The target is a bacterial DUF2007 domain-containing protein.

Target sequence: MDEQPLEVIYQAQNSAEAEMLCGLLKSNGVKCVLLDRNASGMVAGFGPAIPVRLAVIPEDREKALEILKSFEYDAE

Starting nanobody, numbered sequentially rather than by an antibody scheme: EVKLVESGGGLVQPGGSLRLSCAASGSIFPLKDMGWYRQTPGKQRDLVADIDRGGTAVYGDSVKGRFTISRDNTKNTVYLQMNSLKPEDTAVYYCYGLLNKYIMYWGQGTQVTVSS

Backbone model:
């Protein structure tokens, strides 16, 4: 297995939530990557909070969603 | 193209130690995140340890306190010090790395066997 694209599984409301969930996933055996917008997302700060997407390898999708569900997070 | 090469696996008795290394080539910049997964036959791969470019590490709960991940950005190399090894740690250990936030690169794996 040489390379693999990541799959978005959850969109956090803000970076604090994203960091916490990413740490939770990692401690439970799932590598999570935060896909944040570049600096231009901060310029759009007059709108809703800038969401941060959580991405995992495809094989970890179901495990990641189960972990989030067990801590009462909606994966949608 | 990024290439990852693991080394340091082998056979060890329970309570023993091993040090894994994984060197990345094909990138002139340090990879973003690097780390280790492991896979036991018939099971999904599990994250063992992850370290970002700045040196912040996160561990899977089953290895926390026993394993230590570190990296050398000048060599684009990640290390896993495995202490107090248990039979449950027997697995193929795969190094991974992120060149950017969209693509995970994998090594070919190195066998670690913990057995009397």

All structures and binding outcomes here come from prediction, not measurement.

In the first step, L98I is predicted to compromise binding. The binder's Leu98, in CDR3, rests against target Val33, and with isoleucine the complex has no reliable arrangement. Branching closer to the backbone may fit less well in this version of the loop. The starting design remains the incumbent, the best so far.

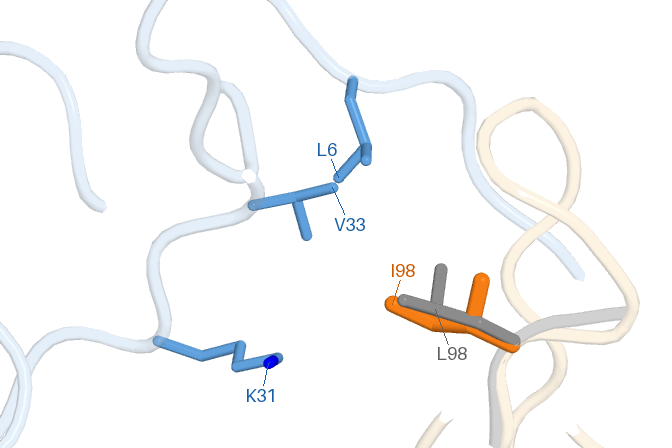
L98I overlaid on the earlier pose, with the old side chain gray, the new one orange, and target Leu6, Lys31 and Val33 blue. Dashes in these pictures mark polar contacts in a single prediction; only those that persist from model to model count as bonds in the text.

Bearing Y96V+I103L+M104H, the binder is expected to bind far less strongly. In the incumbent's CDR3, Tyr96 lies against target Lys31 and Ile103 against target Glu3, while Met104 touches target Leu6 and Lys31 and shares a backbone hydrogen bond with target Gln4. The variant cannot be placed with confidence. Less cover for Lys31 is a plausible cause, but no single change can be blamed.

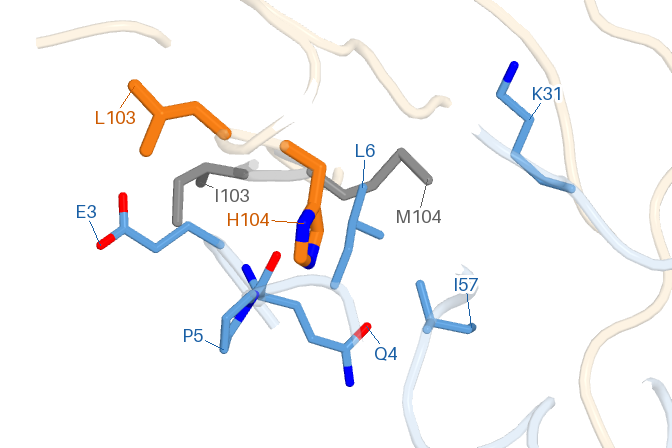
M104H and I103L overlaid on the earlier pose, near target Glu3, Gln4, Leu6 and Lys31.

With D50Y+Y59N+Y96E applied, predicted binding is sharply reduced. Asp50 in CDR2 forms salt bridges with target Lys26 and Lys31, and binder Tyr59 grazes target Lys26 and Ser27. Tyrosine at 50 cannot supply those bridges, and a new acid in place of the Tyr96 ring apparently does not compensate, though the variant's geometry is too uncertain to tell.

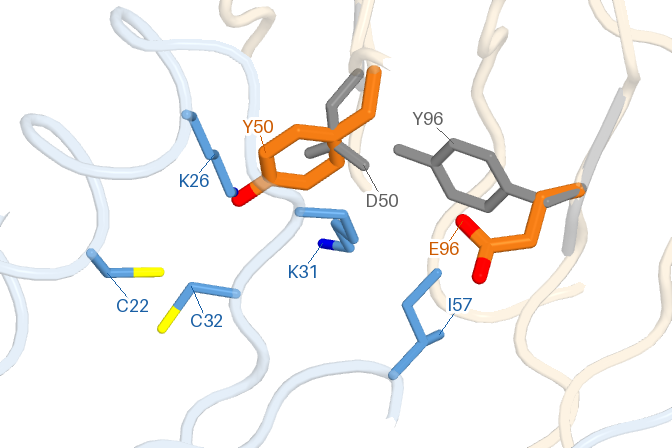
D50Y and Y96E overlaid on the earlier pose, near target Lys26, Lys31 and Ile57.

With L98W, the modelled binder grips the target far worse and finds no convincing position. Tryptophan's double ring is probably too bulky for the space leucine occupies beside target Val33.

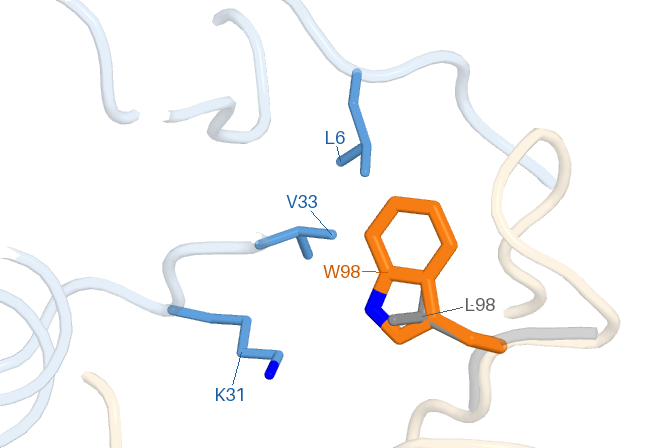
L98W overlaid on the earlier pose, beside target Leu6, Lys31 and Val33.

Grafting I28D+L98I+K101P onto the incumbent improves its predicted grip, and all three changes carry forward. Position 28 in CDR1 has no stable target contact before or after. Ile98 only brushes target Lys31 and Val33, and Pro101 gives up the lysine's contact with target Leu35, while binder Met104 gains one with target Ile57.

Since L98I alone was unfavorable, its effect seems to be altered or outweighed by its companions. Proline may stiffen CDR3 in a useful shape, but the contacts do not establish that.

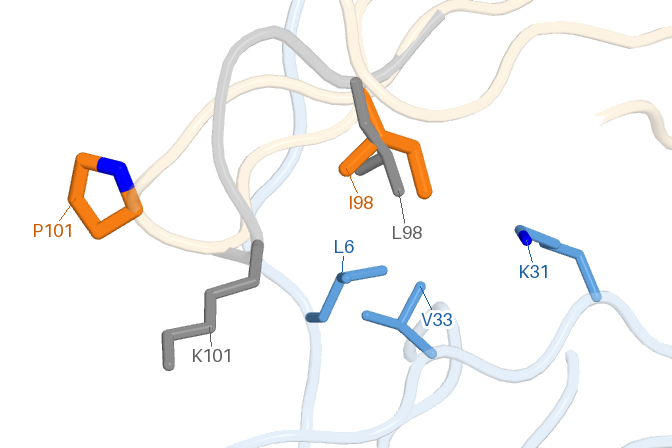
K101P and L98I near target Leu6, Lys31 and Val33, with the old binder overlaid on the new pose.

Compared with the incumbent, the binder carrying V58A shows a gain in computed affinity and takes its place. This CDR2 position sits against target Lys26 with either residue. The smaller alanine may leave more room for that lysine, which also pairs with binder Asp50.

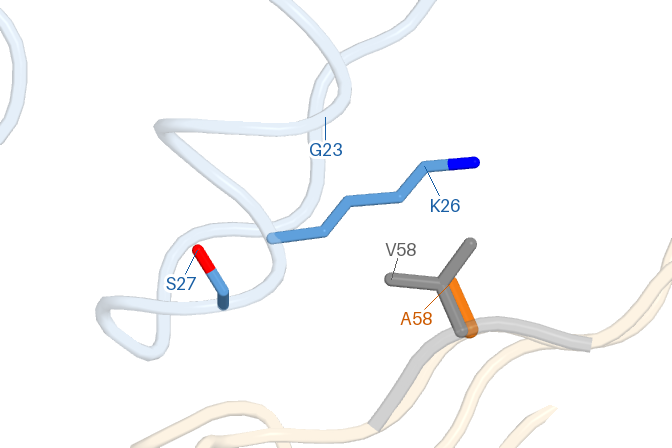
V58A beside target Gly23, Lys26 and Ser27.

In the prediction, Y96M+P101K+Y102R appears to compromise binding severely, leaving no dependable pose. Two CDR3 rings go at once: Tyr96 from target Lys31, and Tyr102, which leans on target Leu35 and makes a backbone hydrogen bond with target Leu6. Losing either ring, or the proline's rigidity, could be responsible.

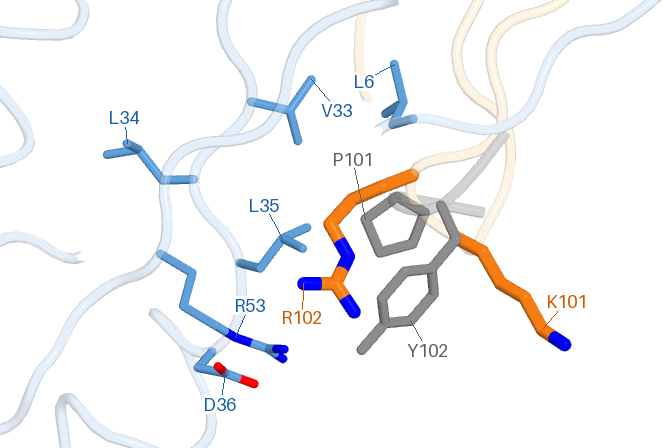
Y102R and P101K overlaid on the earlier pose, near target Leu6, Leu35 and Arg53.

Bearing P101Y+I103M+M104Q, the binder is predicted to bind much less strongly, and its placement is uncertain. Binder Pro101 has no lasting contact to lose, but Ile103 meets target Glu3, and Met104 nestles among target Leu6, Lys31 and Ile57. Glutamine's polar amide may suit that largely greasy patch poorly, although the other changes could matter too.

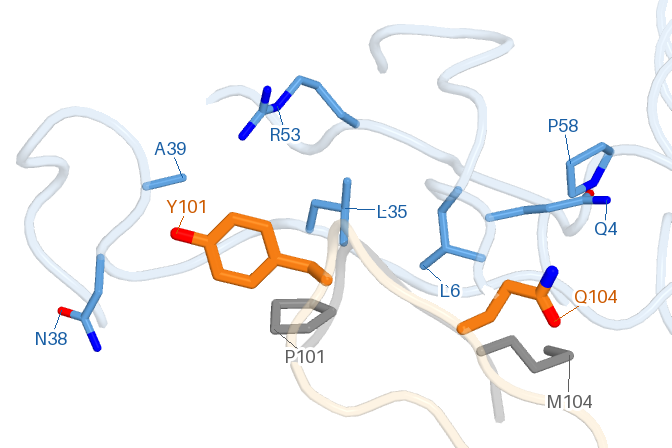
M104Q and P101Y with target Gln4, Leu6, Leu35 and Arg53.

With D50R+Y59I+I98T+Y105L applied, modelled binding is greatly reduced and no clear complex emerges. Arginine puts a positive charge where Asp50 paired with target Lys26 and Lys31, so repulsion is a natural suspect. The step also alters the light contacts of binder Tyr59 and Ile98 and removes the Tyr105 ring from target Glu3, so the cause is not isolated.

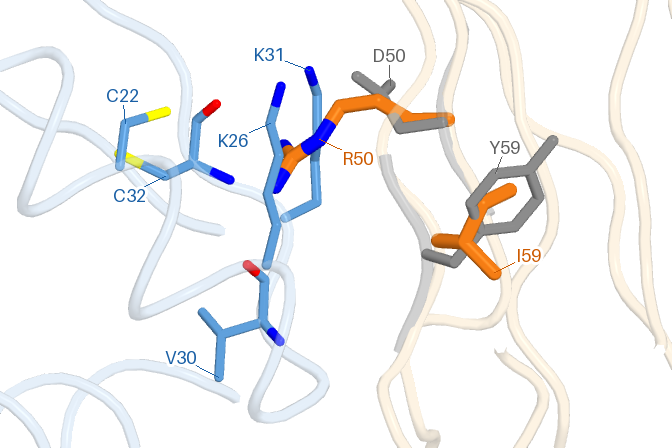
D50R and Y59I overlaid on the earlier pose, near target Lys26, Val30 and Lys31.

With D28I+A58V+I98L+P101A, the binder is computed to grip far worse. This is the starting sequence with alanine at 101. Ile28 stays out of contact, Val58 still meets target Lys26, Leu98 settles back on target Val33, and Ala101 skims target Leu6, Val33 and Leu35. Binder Met104 loses target Ile57. Simply removing Lys101, then, does not seem to account for the earlier gains.

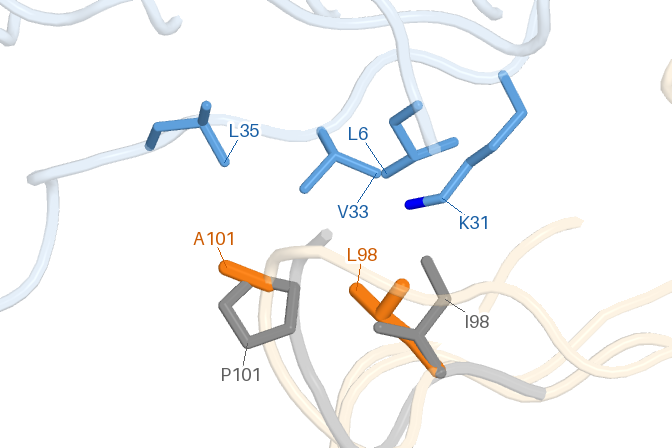
I98L and P101A near target Leu6, Lys31, Val33 and Leu35.

Grafting Y96L onto the incumbent greatly loosens its predicted grip and leaves the docking unresolved. Here the loss of Tyr96 is tested alone. Valine, glutamate and methionine also appeared at this position in much poorer designs, which suggests that target Lys31 favors a broad aromatic face over a merely hydrophobic neighbor.

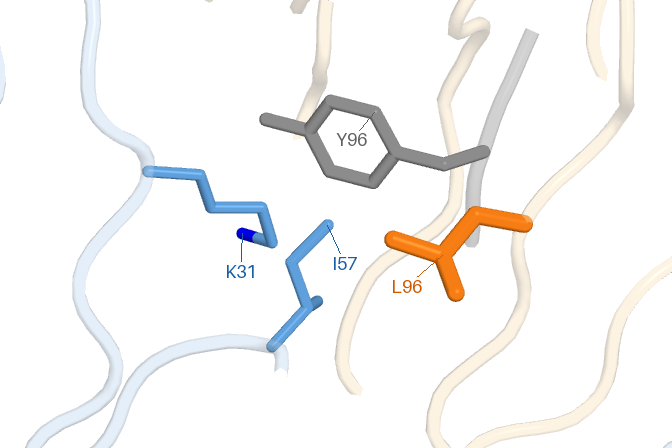
Y96L beside target Lys31 and Ile57.

Relative to the incumbent, the binder carrying L31F+K32L+G55L+Y105L shows a gain in predicted affinity, and all four changes are kept. Binder positions 31 and 32 in CDR1 and 55 in CDR2 make no consistent target contact in either form. Leu105 lies against target Asp2, where tyrosine met Glu3. Binder Ile98 now sits more firmly on target Lys31 and Val33, while Met104 lets go of target Leu6. CDR3 may have settled into a better fit, but the credit belongs to the group.

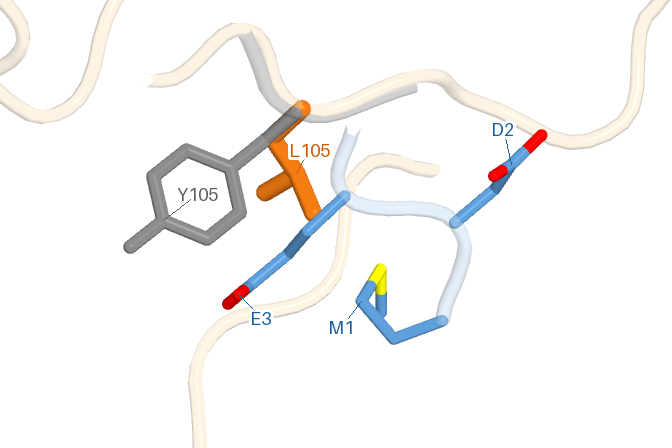
Y105L beside target Met1, Asp2 and Glu3.

As modelled, P101Y+Y102L+M104N appears to compromise binding heavily, with no trustworthy structure for the complex. The step replaces the lightly touching Pro101, takes the Tyr102 ring off target Leu35, and puts a short polar residue where Met104 reached target Lys31 and Ile57. Every replacement of Met104 so far has accompanied a large loss, though always alongside other changes.

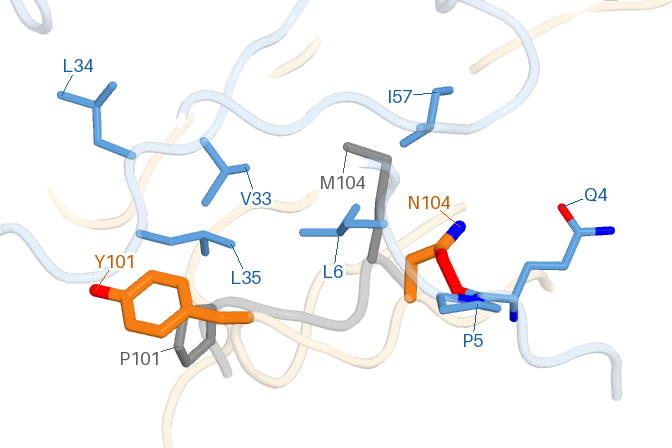
M104N and P101Y near target Gln4, Leu6, Leu35 and Ile57.

Bearing A58L+Y59W+P101L+L105S, the binder is expected to bind far less strongly. It does gain contacts: Trp59 hydrogen-bonds to the backbone of target Lys26 and presses on Lys26 and Gly29, binder Asp52 forms a salt bridge with target Arg37, and Met104 regains target Leu6.

However, binder Leu58 and Leu47 lose target Lys26, Leu101 has no regular partner, and Ser105 only grazes target Asp2 and Glu3. The framework also loses the hydrogen bond from Gln44 to target Asp60 and the salt bridge from Asp46 to target Lys63. The new contacts apparently do not repay these losses.

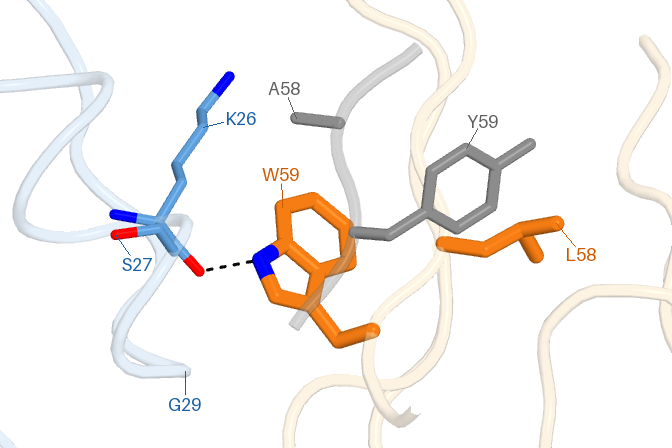
Y59W and A58L beside target Lys26, Ser27 and Gly29.

With D33P+Y59T+Y102E applied, predicted binding is reduced. Proline removes the salt bridge between CDR1's Asp33 and target Lys31, and binder Asp50 and Ile98 also stop packing against that lysine. Thr59 falls out of contact, and binder Asp61 loses its backbone hydrogen bond to target Ser27. Glu102 keeps the tyrosine's contacts with target Leu6 and Leu35, so the trouble more likely lies with the other changes.

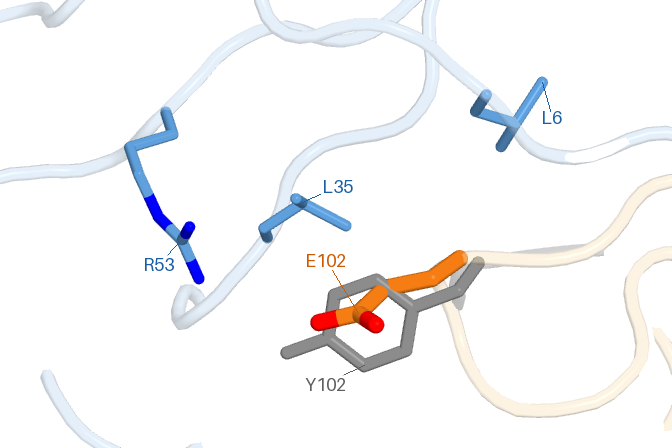
Y102E near target Leu6, Leu35 and Arg53.

With I103T, the modelled binder grips the target about the same, and the incumbent stays. Both residues rest against target Glu3, suggesting that this CDR3 position accepts a smaller, more polar branched side chain.

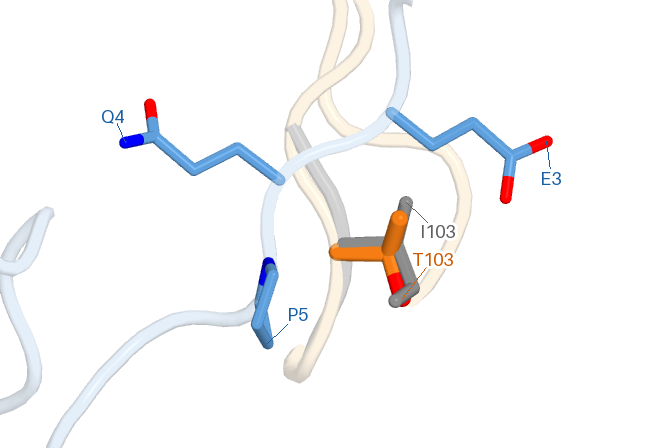
I103T beside target Glu3, Gln4 and Pro5.

The best design overall carries I28D+L31F+K32L+G55L+V58A+L98I+K101P+Y105L. It is predicted to bind far better than the start, with moderate confidence in its interface.

Final sequence: EVKLVESGGGLVQPGGSLRLSCAASGSDFPFLDMGWYRQTPGKQRDLVADIDRGLTAAYGDSVKGRFTISRDNTKNTVYLQMNSLKPEDTAVYYCYGILNPYIMLWGQGTQVTVSS

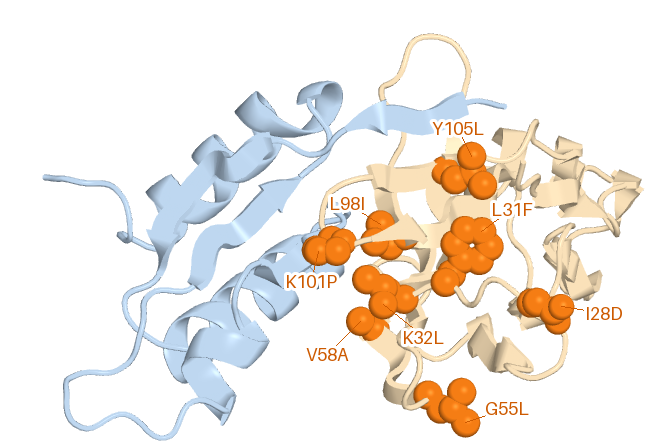
The final complex, with the target pale blue, the binder pale orange, and side chains that differ from the start as orange spheres.

The predictions favor a binder built around target Lys31 and Lys26. That means acids at binder positions 33 and 50, the aromatic Tyr96 against Lys31, and hydrophobic Leu47 across both lysines. The framework adds polar links from Tyr37 and Gln44 to target Asp60, and from Asp46 to target Lys63.

Along the target's N-terminal stretch, the favored designs keep backbone hydrogen bonds from binder 102, 104 and 106 to target Leu6, Gln4 and Asp2, with nonpolar Met104 reaching target Ile57. A small alanine is preferred at binder position 58, and 103 tolerates threonine. Ile98, Pro101, Leu105 and the changes away from the interface are supported only in combination.

The predictions argue against removing the Tyr96 ring or putting tryptophan at 98. Less directly, they discourage polar replacements for Met104, giving up either acid beside target Lys31, and adding bulk at binder 58 and 59 at the expense of framework contacts.